# Mutating a minibinder against shikimate kinase

The target is shikimate kinase from a Rhodospirillaceae bacterium.

Target sequence: MKRSNHFPEKPERQPIGAYAKYLADIKWLEKPIVLVGLMGVGKTQLGQALAEKLGLPFRDSDAEIEKVGGLVITEIFDRFGEEKFRELERRVIGEILEGGPMVLATGGGAFVQAATRELINGCAVSVWLRATLDTIVDRTQRSKHRPLLQTENPRAVLAELMEKRYPLYAEATLTVDTDNYSRWQTLDVVLDRLHAYAIAQKTNSGFGSEQ

Starting binder sequence: MRFFRSKYLSREEYRKLKNSELKKYKGSLRKDLRKFFRLFEKYPNSPEGREKLKKLFLKLSKKYPKHSELWEFIFYLLQARYFGAEILKIFFRR

This is the structural model for those sequences.
């Protein structure tokens, strides 16, 4: 695994040409990168770091919807219903993705919707940030700002969500396990998987000449 | 304003929607709703304009809580301003 310029205590920089080519190979895809997965896996923080590393814009579809009307997603569900929200979500994501390459963090329910999943996979590289139940429970118990988890048994709630959603998240282009990784290690793994994917795409496109 | 481009909602279609909504209400609600539409039409698509429209929407939806369908329309109108007029189809389809 190759590290970023943020190696542990005082990391050595990679040769500028080699690292620049590594990042350029990823950017060759010229596609949005969409992070999907359950709450608590760190999609927003990882997405911001990934966007910064690649020199791409970062966007968050839930945040953009909330910013416009001033209602949080749960309020929109309660007032106007989930069915209409899921259509709004899909259209907002579609509009965002037309803006060119960027890193997009999505709400945990977005990729679950078949029409939204097809939209994303049709024009972007989706990355499922996967974690075990134990990891999600541990990460979400550190946060008191998760109303869904203010129930009597938050582990049971998360387990049910995982069982219903993980088969759908598995339709992402790439899956990255996040268990037992620091935030920096997860970023490096995502970059490596994107790089490997980009190289494979170059080979399959018949772009074989090194000249 | 990009909201009124031919590919999306025309200016005439918007005017008809606005007038239709206004006719449904009287008194202070109609007066407040006129103020909302006036600001919606005048403010640029800027962070300041967005903030002012957001604050007015939240204030009015709390002042008239029993008009949920109206505030649903206004909510989608606000979303359409920034993400495309086709979003209004969500409200009007059935």
């Amino acid at each position: 695994m190759k590290r970023s310029n943020h190696f542990p205590e005082k990391p050595e920089r990679q040769p500028i040409g080699a690292y620049a080519k590594y990042l350029a190979d990823i950017k060759w895809l010229e596609k949005p990168i969409v992070l999907v997965g359950l709450m608590g896996v760190g999609k927003t923080q990882l997405g911001q770091a990934l966007a910064e590393k690649l020199g791409l814009p970062f966007r968050d579809s839930d945040a953009e919807i909330e910013k416009v009307g001033g209602l949080v997603i749960t309020e929109i569900f309660d007032r106007f219903g989930e069915e209409k929200f899921r259509e709004l979500e899909r259209r907002v994501i579609g509009e965002i993705l037309e803006g060119g390459p960027m890193v997009l963090a999505t709400g945990g329910g977005a990729f679950v919707q078949a029409a939204t999943r097809e939209l994303i996979n049709g024009c972007a590289v989706s990355v499922w940030l996967r974690a075990t139940l134990d990891t999600i429970v541990d990460r979400t118990q550190r946060s008191k700002h998760r109303p869904l988890l203010q129930t009597e048994n938050p582990r049971a709630v998360l387990a049910e969500l995982m069982e219903k959603r993980y088969p759908l998240y598995a339709e992402a282009t790439l899956t990255v396990d996040t268990d037992n990784y620091s935030r920096w290690q997860t970023l490096d793994v995502v970059l490596d998987r994107l790089h490997a994917y980009a190289i494979a795409q170059k080979t399959n496109s018949g772009f074989g000449s090194e000249q | 304003m990009r909201f009124f481009r031919s590919k999306y909602l025309s200016r005439e279609e918007y005017r008809k929607l606005k007038n239709s909504e206004l006719k449904k209400y009287k008194g202070s609600l109609r007066k407040d709703l006129r103020k909302f539409f006036r600001l919606f039409e005048k403010y640029p698509n800027s962070p300041e304009g967005r903030e002012k429209l957001k604050k007015l929407f939240l204030k009015l939806s709390k002042k008239y809580p029993k008009h949920s369908e109206l505030w649903e329309f206004i909510f989608y109108l606000l979303q359409a301003r920034y993400f495309g007029a086709e979003i209004l189809k969500i409200f009007f389809r059935r």

All structures and binding effects described here come from prediction, not from experiment.

## Step 1: E72->Q + F91->Q

The predicted outcome of E72->Q + F91->Q is a large loss of binding relative to the template, the best design so far, which here is the starting binder. Binder E72, in helix 4, packs against target F80 and forms a salt bridge with target K84, which binder F91 in helix 5 only grazes. The variant has no reliable pose. Glutamine cannot keep the salt bridge, but either mutation could be responsible, and both are dropped.

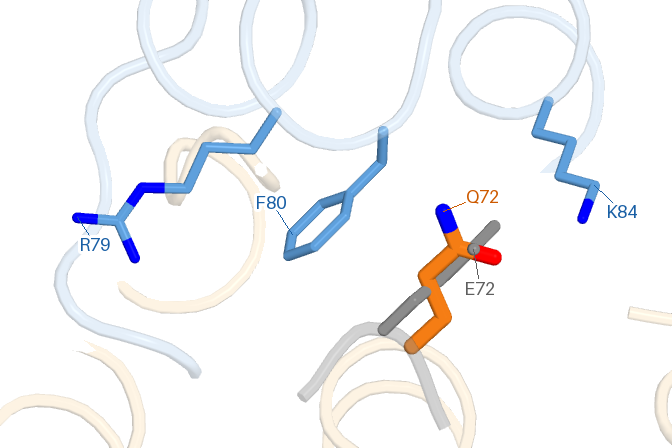
E72->Q near target R79, F80 and K84, overlaid on the template's pose, with the old side chain gray, the new one orange and target residues blue. Only one of the repeated predictions is pictured each time, with dashes for its possible hydrogen bonds; the discussion ignores those that don't recur across predictions.

## Step 2: F57->K

The modelled effect of F57->K on binding is strongly unfavorable. In the template, this helix 3 ring rests on G69 and L71 of the target; with lysine, the binder cannot be placed with confidence. A charged, flexible chain is probably a poor cover for this nonpolar patch, so F57 stays.

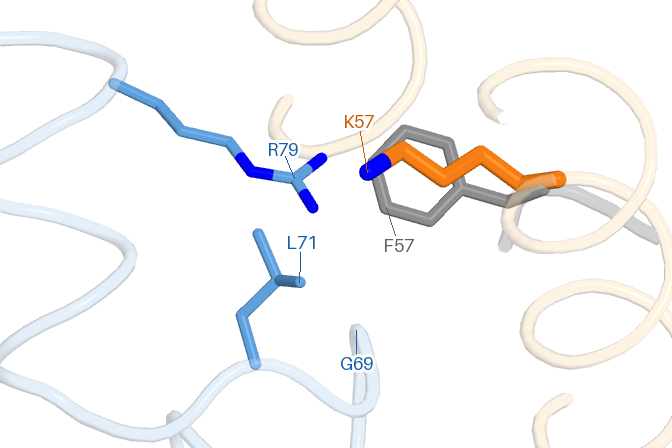
F57->K overlaid on the template's pose, with target G69, L71 and R79.

## Step 3: L58->V

For the L58->V variant, we'd expect binding on par with the template's. Leucine, in helix 3, touches target G70 and L71, whereas the shorter valine reaches only G70. Elsewhere, a salt bridge forms between binder K7 and target E95, and one between binder E86 and target R91 disappears. The position seems to tolerate trimming, but the template is unchanged.

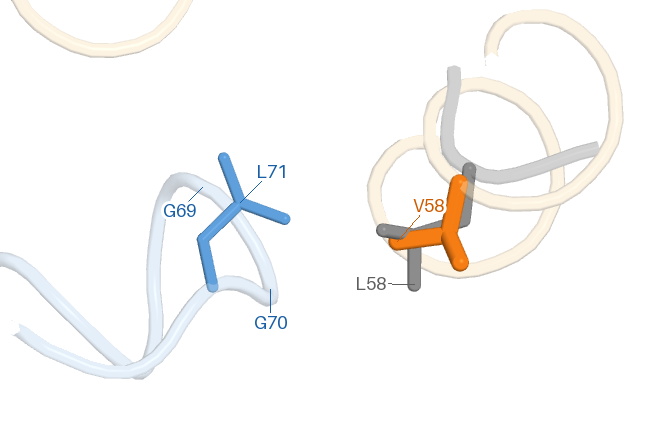
L58->V beside target G69, G70 and L71.

## Step 4: Y82->V

The computed outcome of Y82->V is a gain in binding. Both tyrosine and valine at this helix 4 position pack against target V68, and binder K54 now meets V68 too. A compact side chain may let the binder settle more closely around that residue. The variant becomes the template.

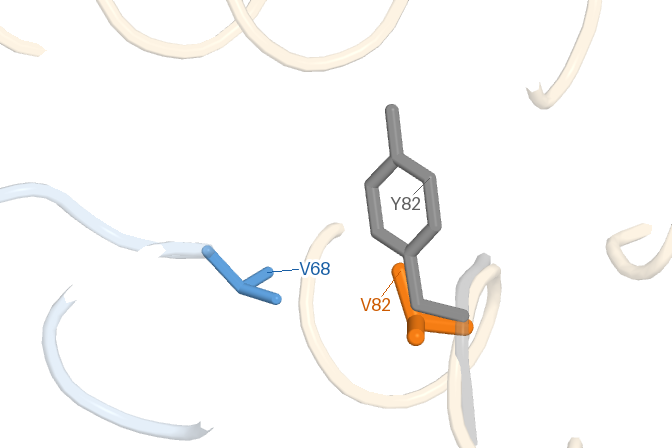
Y82->V beside target V68.

## Step 5: E86->D + I87->F

The predicted effect of E86->D + I87->F on binding is markedly unfavorable. Both sites lie in binder helix 5. E86 forms a salt bridge with target R91, which the shorter aspartate hardly reaches. Phenylalanine keeps the isoleucine's contacts with target L88 and R91 and adds V92 and E95, but binder K54 and Q79 lose their packing on target V68 and I65, respectively. The broken bridge or a displacement by the ring could explain the result. Neither mutation is kept.

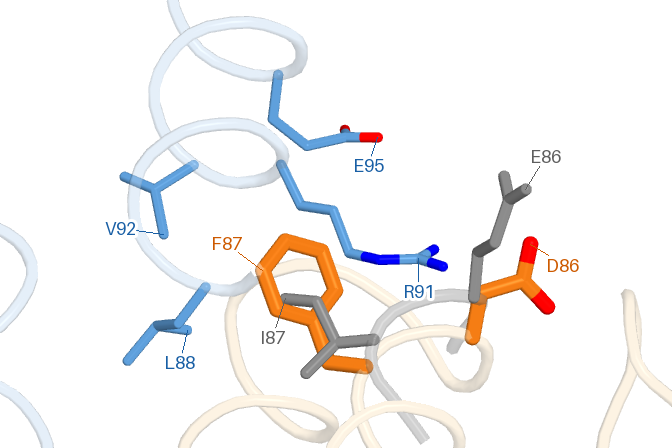
E86->D + I87->F with target L88, R91, V92 and E95.

## Step 6: Q79->E + F83->L

For Q79->E + F83->L, we'd expect binding far weaker than the template's. In helix 4, binder Q79 hydrogen-bonds to the backbone of target I65 and packs against I65, V68 and L88, while binder F83 covers target E64, V68, V92 and E95. No dependable pose emerges for the variant. Burying a charge among nonpolar residues is probably costly, although the smaller leucine may contribute. The template stands.

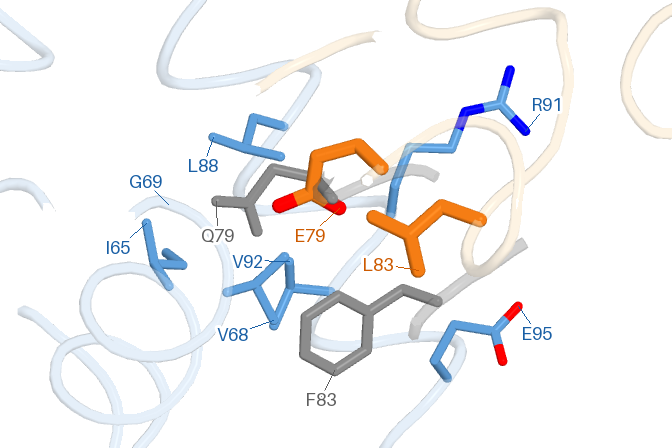
Q79->E + F83->L with target I65, V68, G69, L88, R91, V92 and E95.

## Step 7: S61->Y + F75->Y

The outcome of S61->Y + F75->Y is a predicted loss of binding. Binder S61, in helix 3, only brushes target R79; tyrosine hydrogen-bonds to it and packs against both R79 and L71. In helix 4, Y75 retains the phenylalanine's contacts with target G69, L71, I76 and F80. However, binder Q79 loses its packing on target I65, and binder F83 leaves target V68. The hydroxyl at 75 may suit its nonpolar surroundings poorly, but the mutations are not tested separately. Both are discarded.

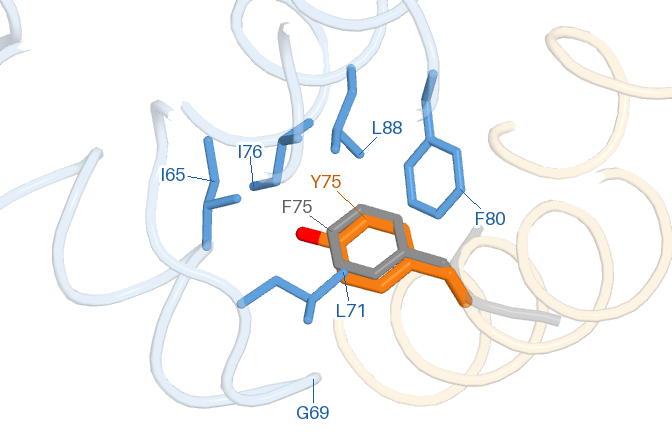
F75->Y among target I65, G69, L71, I76, F80 and L88.

## Step 8: K54->S + Q79->L

The computed effect of K54->S + Q79->L on binding is favorable. Binder K54, in helix 3, lies against target V68, G69 and G70, a stretch that serine only skims. Leucine at 79 gives up the glutamine's hydrogen bond and packing with target I65 but keeps V68 and L88, and binder F83 loses target E64. The contacts alone do not explain the gain. Leucine may simply be easier to bury here than a polar amide, though the serine could also matter. Both mutations enter the template.

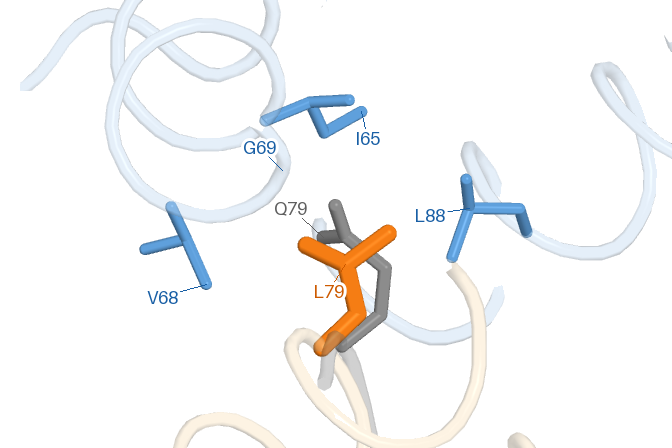
Q79->L among target I65, V68, G69 and L88.

## Step 9: F91->E

For F91->E, we'd expect much weaker binding than the template's. Binder F91 makes only marginal contact with target K84, yet glutamate leaves no credible pose, despite the opposite charge nearby. So slight a contact does not account for this. The ring may support the binder's own structure, which would also fit step 1. F91 is retained.

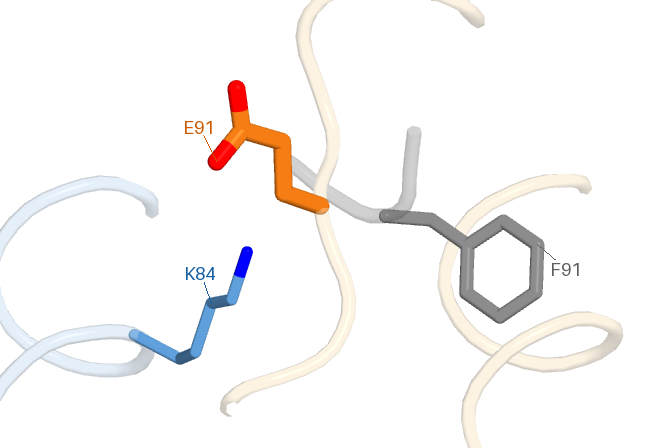
F91->E beside target K84.

## Step 10: Y76->I + L78->W

The modelled outcome of Y76->I + L78->W is a steep loss of binding. In binder helix 4, position 76 trades target L88 for F80, and tryptophan presses on target V68 and G69, which leucine scarcely touched. Some contacts appear elsewhere, but binder F57 leaves target L71, binder F75 leaves target L88, and the salt bridge from binder E72 to target K84 breaks. The changed shapes seem to shift the helix, and the pair is set aside.

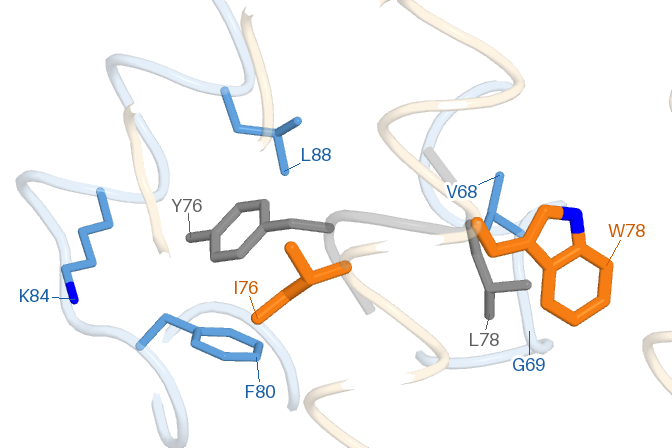
Y76->I + L78->W with target V68, G69, F80, K84 and L88.

## Step 11: F75->L

The predicted effect of F75->L on binding is sharply unfavorable. Binder F75 spans target G69, L71, I76, F80 and L88, whereas leucine touches only F80. Among other shifts, binder F83 exchanges target V68 for E64, and binder R93 loses a salt bridge with target E83. Hydrophobicity alone is evidently insufficient: this site seems to need the breadth of a ring. F75 remains.

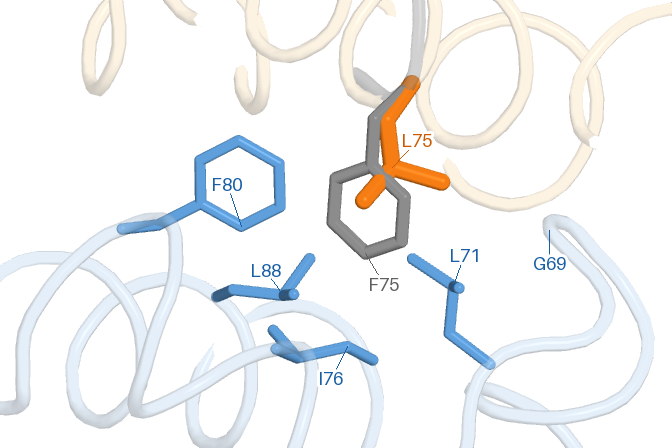
F75->L among target G69, L71, I76, F80 and L88.

## Step 12: E86->V + R93->L

For E86->V + R93->L, we'd expect binding far below the template's. Binder E86 forms a salt bridge with target R91, and binder R93, in the terminal loop, pairs with target E83 and E87. Nonpolar replacements can make none of these bridges, and the pose becomes uncertain. Charge pairing probably matters along this edge, though the share of each site is unknown. The template is kept.

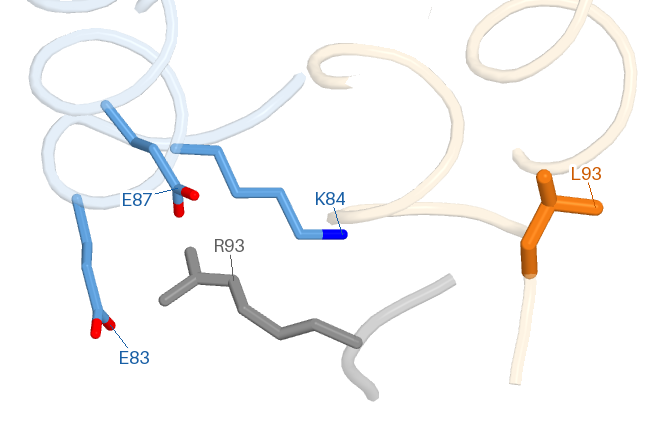
R93->L overlaid on the template's pose, with target E83, K84 and E87.

## Step 13: S61->L + F83->Y

The outcome of S61->L + F83->Y is a computed gain in binding. Leucine packs against target R79, where serine made little contact. Tyrosine keeps the phenylalanine's packing on target V92 and E95, gives up V68, and hydrogen-bonds to target E64. Binder R93 loses its bridge to target E83. Leucine may suit the arginine's aliphatic stem, and the hydroxyl finds an acidic partner that it lacked at position 75. Either could supply the gain, and both join the template.

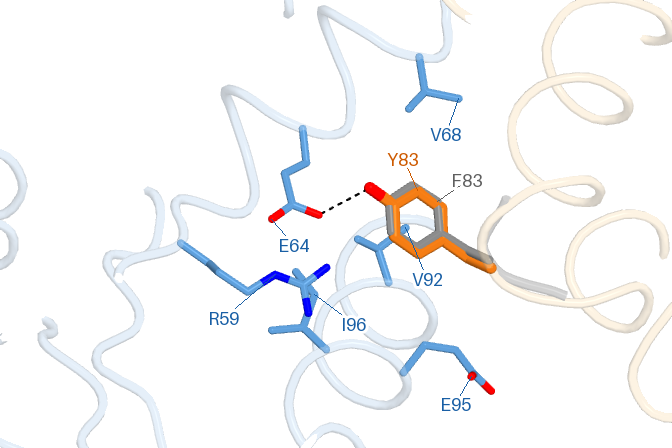
F83->Y with target R59, E64, V68, V92, E95 and I96.

## Step 14: I90->F

The modelled effect of I90->F on binding is heavily unfavorable. Binder I90, in helix 5, fits against target K84, E87 and L88; phenylalanine meets E87 and R91 instead. Binder S54 gains a hydrogen bond to the backbone of target G70, but binder F75 loses target L71 and L88, and binder V82 loses target V68. The ring appears to fit badly enough to disturb the central packing, so I90 stays.

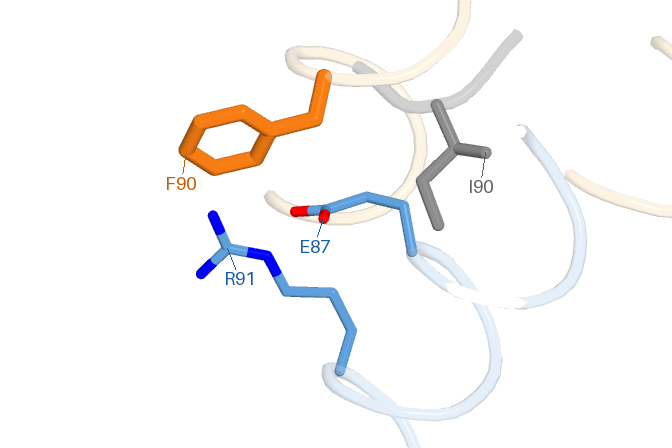
I90->F near target E87 and R91, with the old binder overlaid on the new pose.

## Step 15: V82->R + I90->L

For V82->R + I90->L, we'd expect far weaker binding than the template's. Arginine gives up the valine's packing on target V68 and forms a salt bridge with target E64, but it also approaches the like charge of target R59. Leucine at 90 touches only target R91, abandoning K84, E87 and L88. New contacts form around target V68, while binder F75 again loses target L88. Charge repulsion, the loss of isoleucine's shape, or both may be responsible. Neither mutation is adopted.

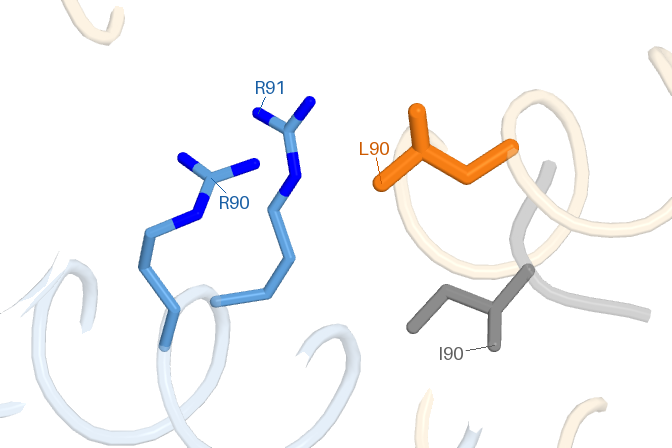
I90->L near target R90 and R91, with the old binder overlaid on the new pose.

## The final design

The best design is the step 13 template, carrying K54->S + S61->L + Q79->L + Y82->V + F83->Y. Its interface is modelled with confidence, and it is predicted to bind far better than the starting binder.

Final binder sequence: MRFFRSKYLSREEYRKLKNSELKKYKGSLRKDLRKFFRLFEKYPNSPEGREKLSKLFLKLLKKYPKHSELWEFIFYLLLARVYGAEILKIFFRR

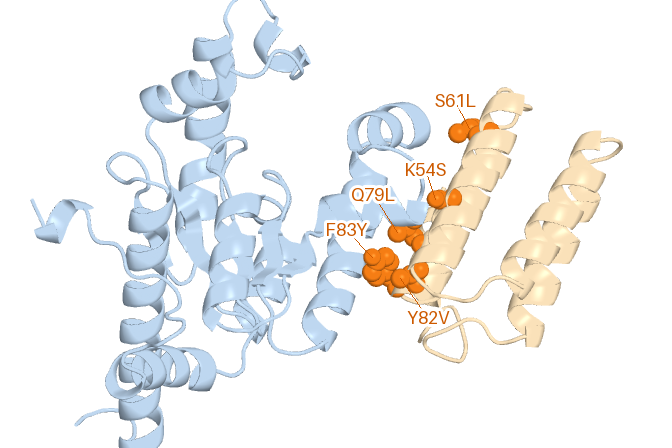
The final complex, with the target pale blue, the binder pale orange and side chains that differ from the start as orange spheres.

## What this target wants from a binder

The predictions favor a nonpolar center with specific shapes: binder F57 over target G69 and L71, binder F75 across target L71, I76, F80 and L88, a compact binder V82 on target V68, and binder I90 against target K84, E87 and L88. Binder L79, facing target I65, V68 and L88, also fits this pattern, although it arrives together with serine at 54.

At the edges, they favor the combination of binder L61 on target R79 and binder Y83 hydrogen-bonded to target E64. The best design also keeps binder E72 and R93, paired with target K84 and E87, respectively, along with binder E86, although none of these is tested alone.

The predictions disfavor lysine at binder position 57, leucine at 75, phenylalanine at 90, and glutamate at 91, even though F91 hardly meets the target. Paired mutations further suggest caution with charge at 79 or 82 and with added bulk at 78 or 87. A new contact seems to be worth little when it comes at the expense of the central packing.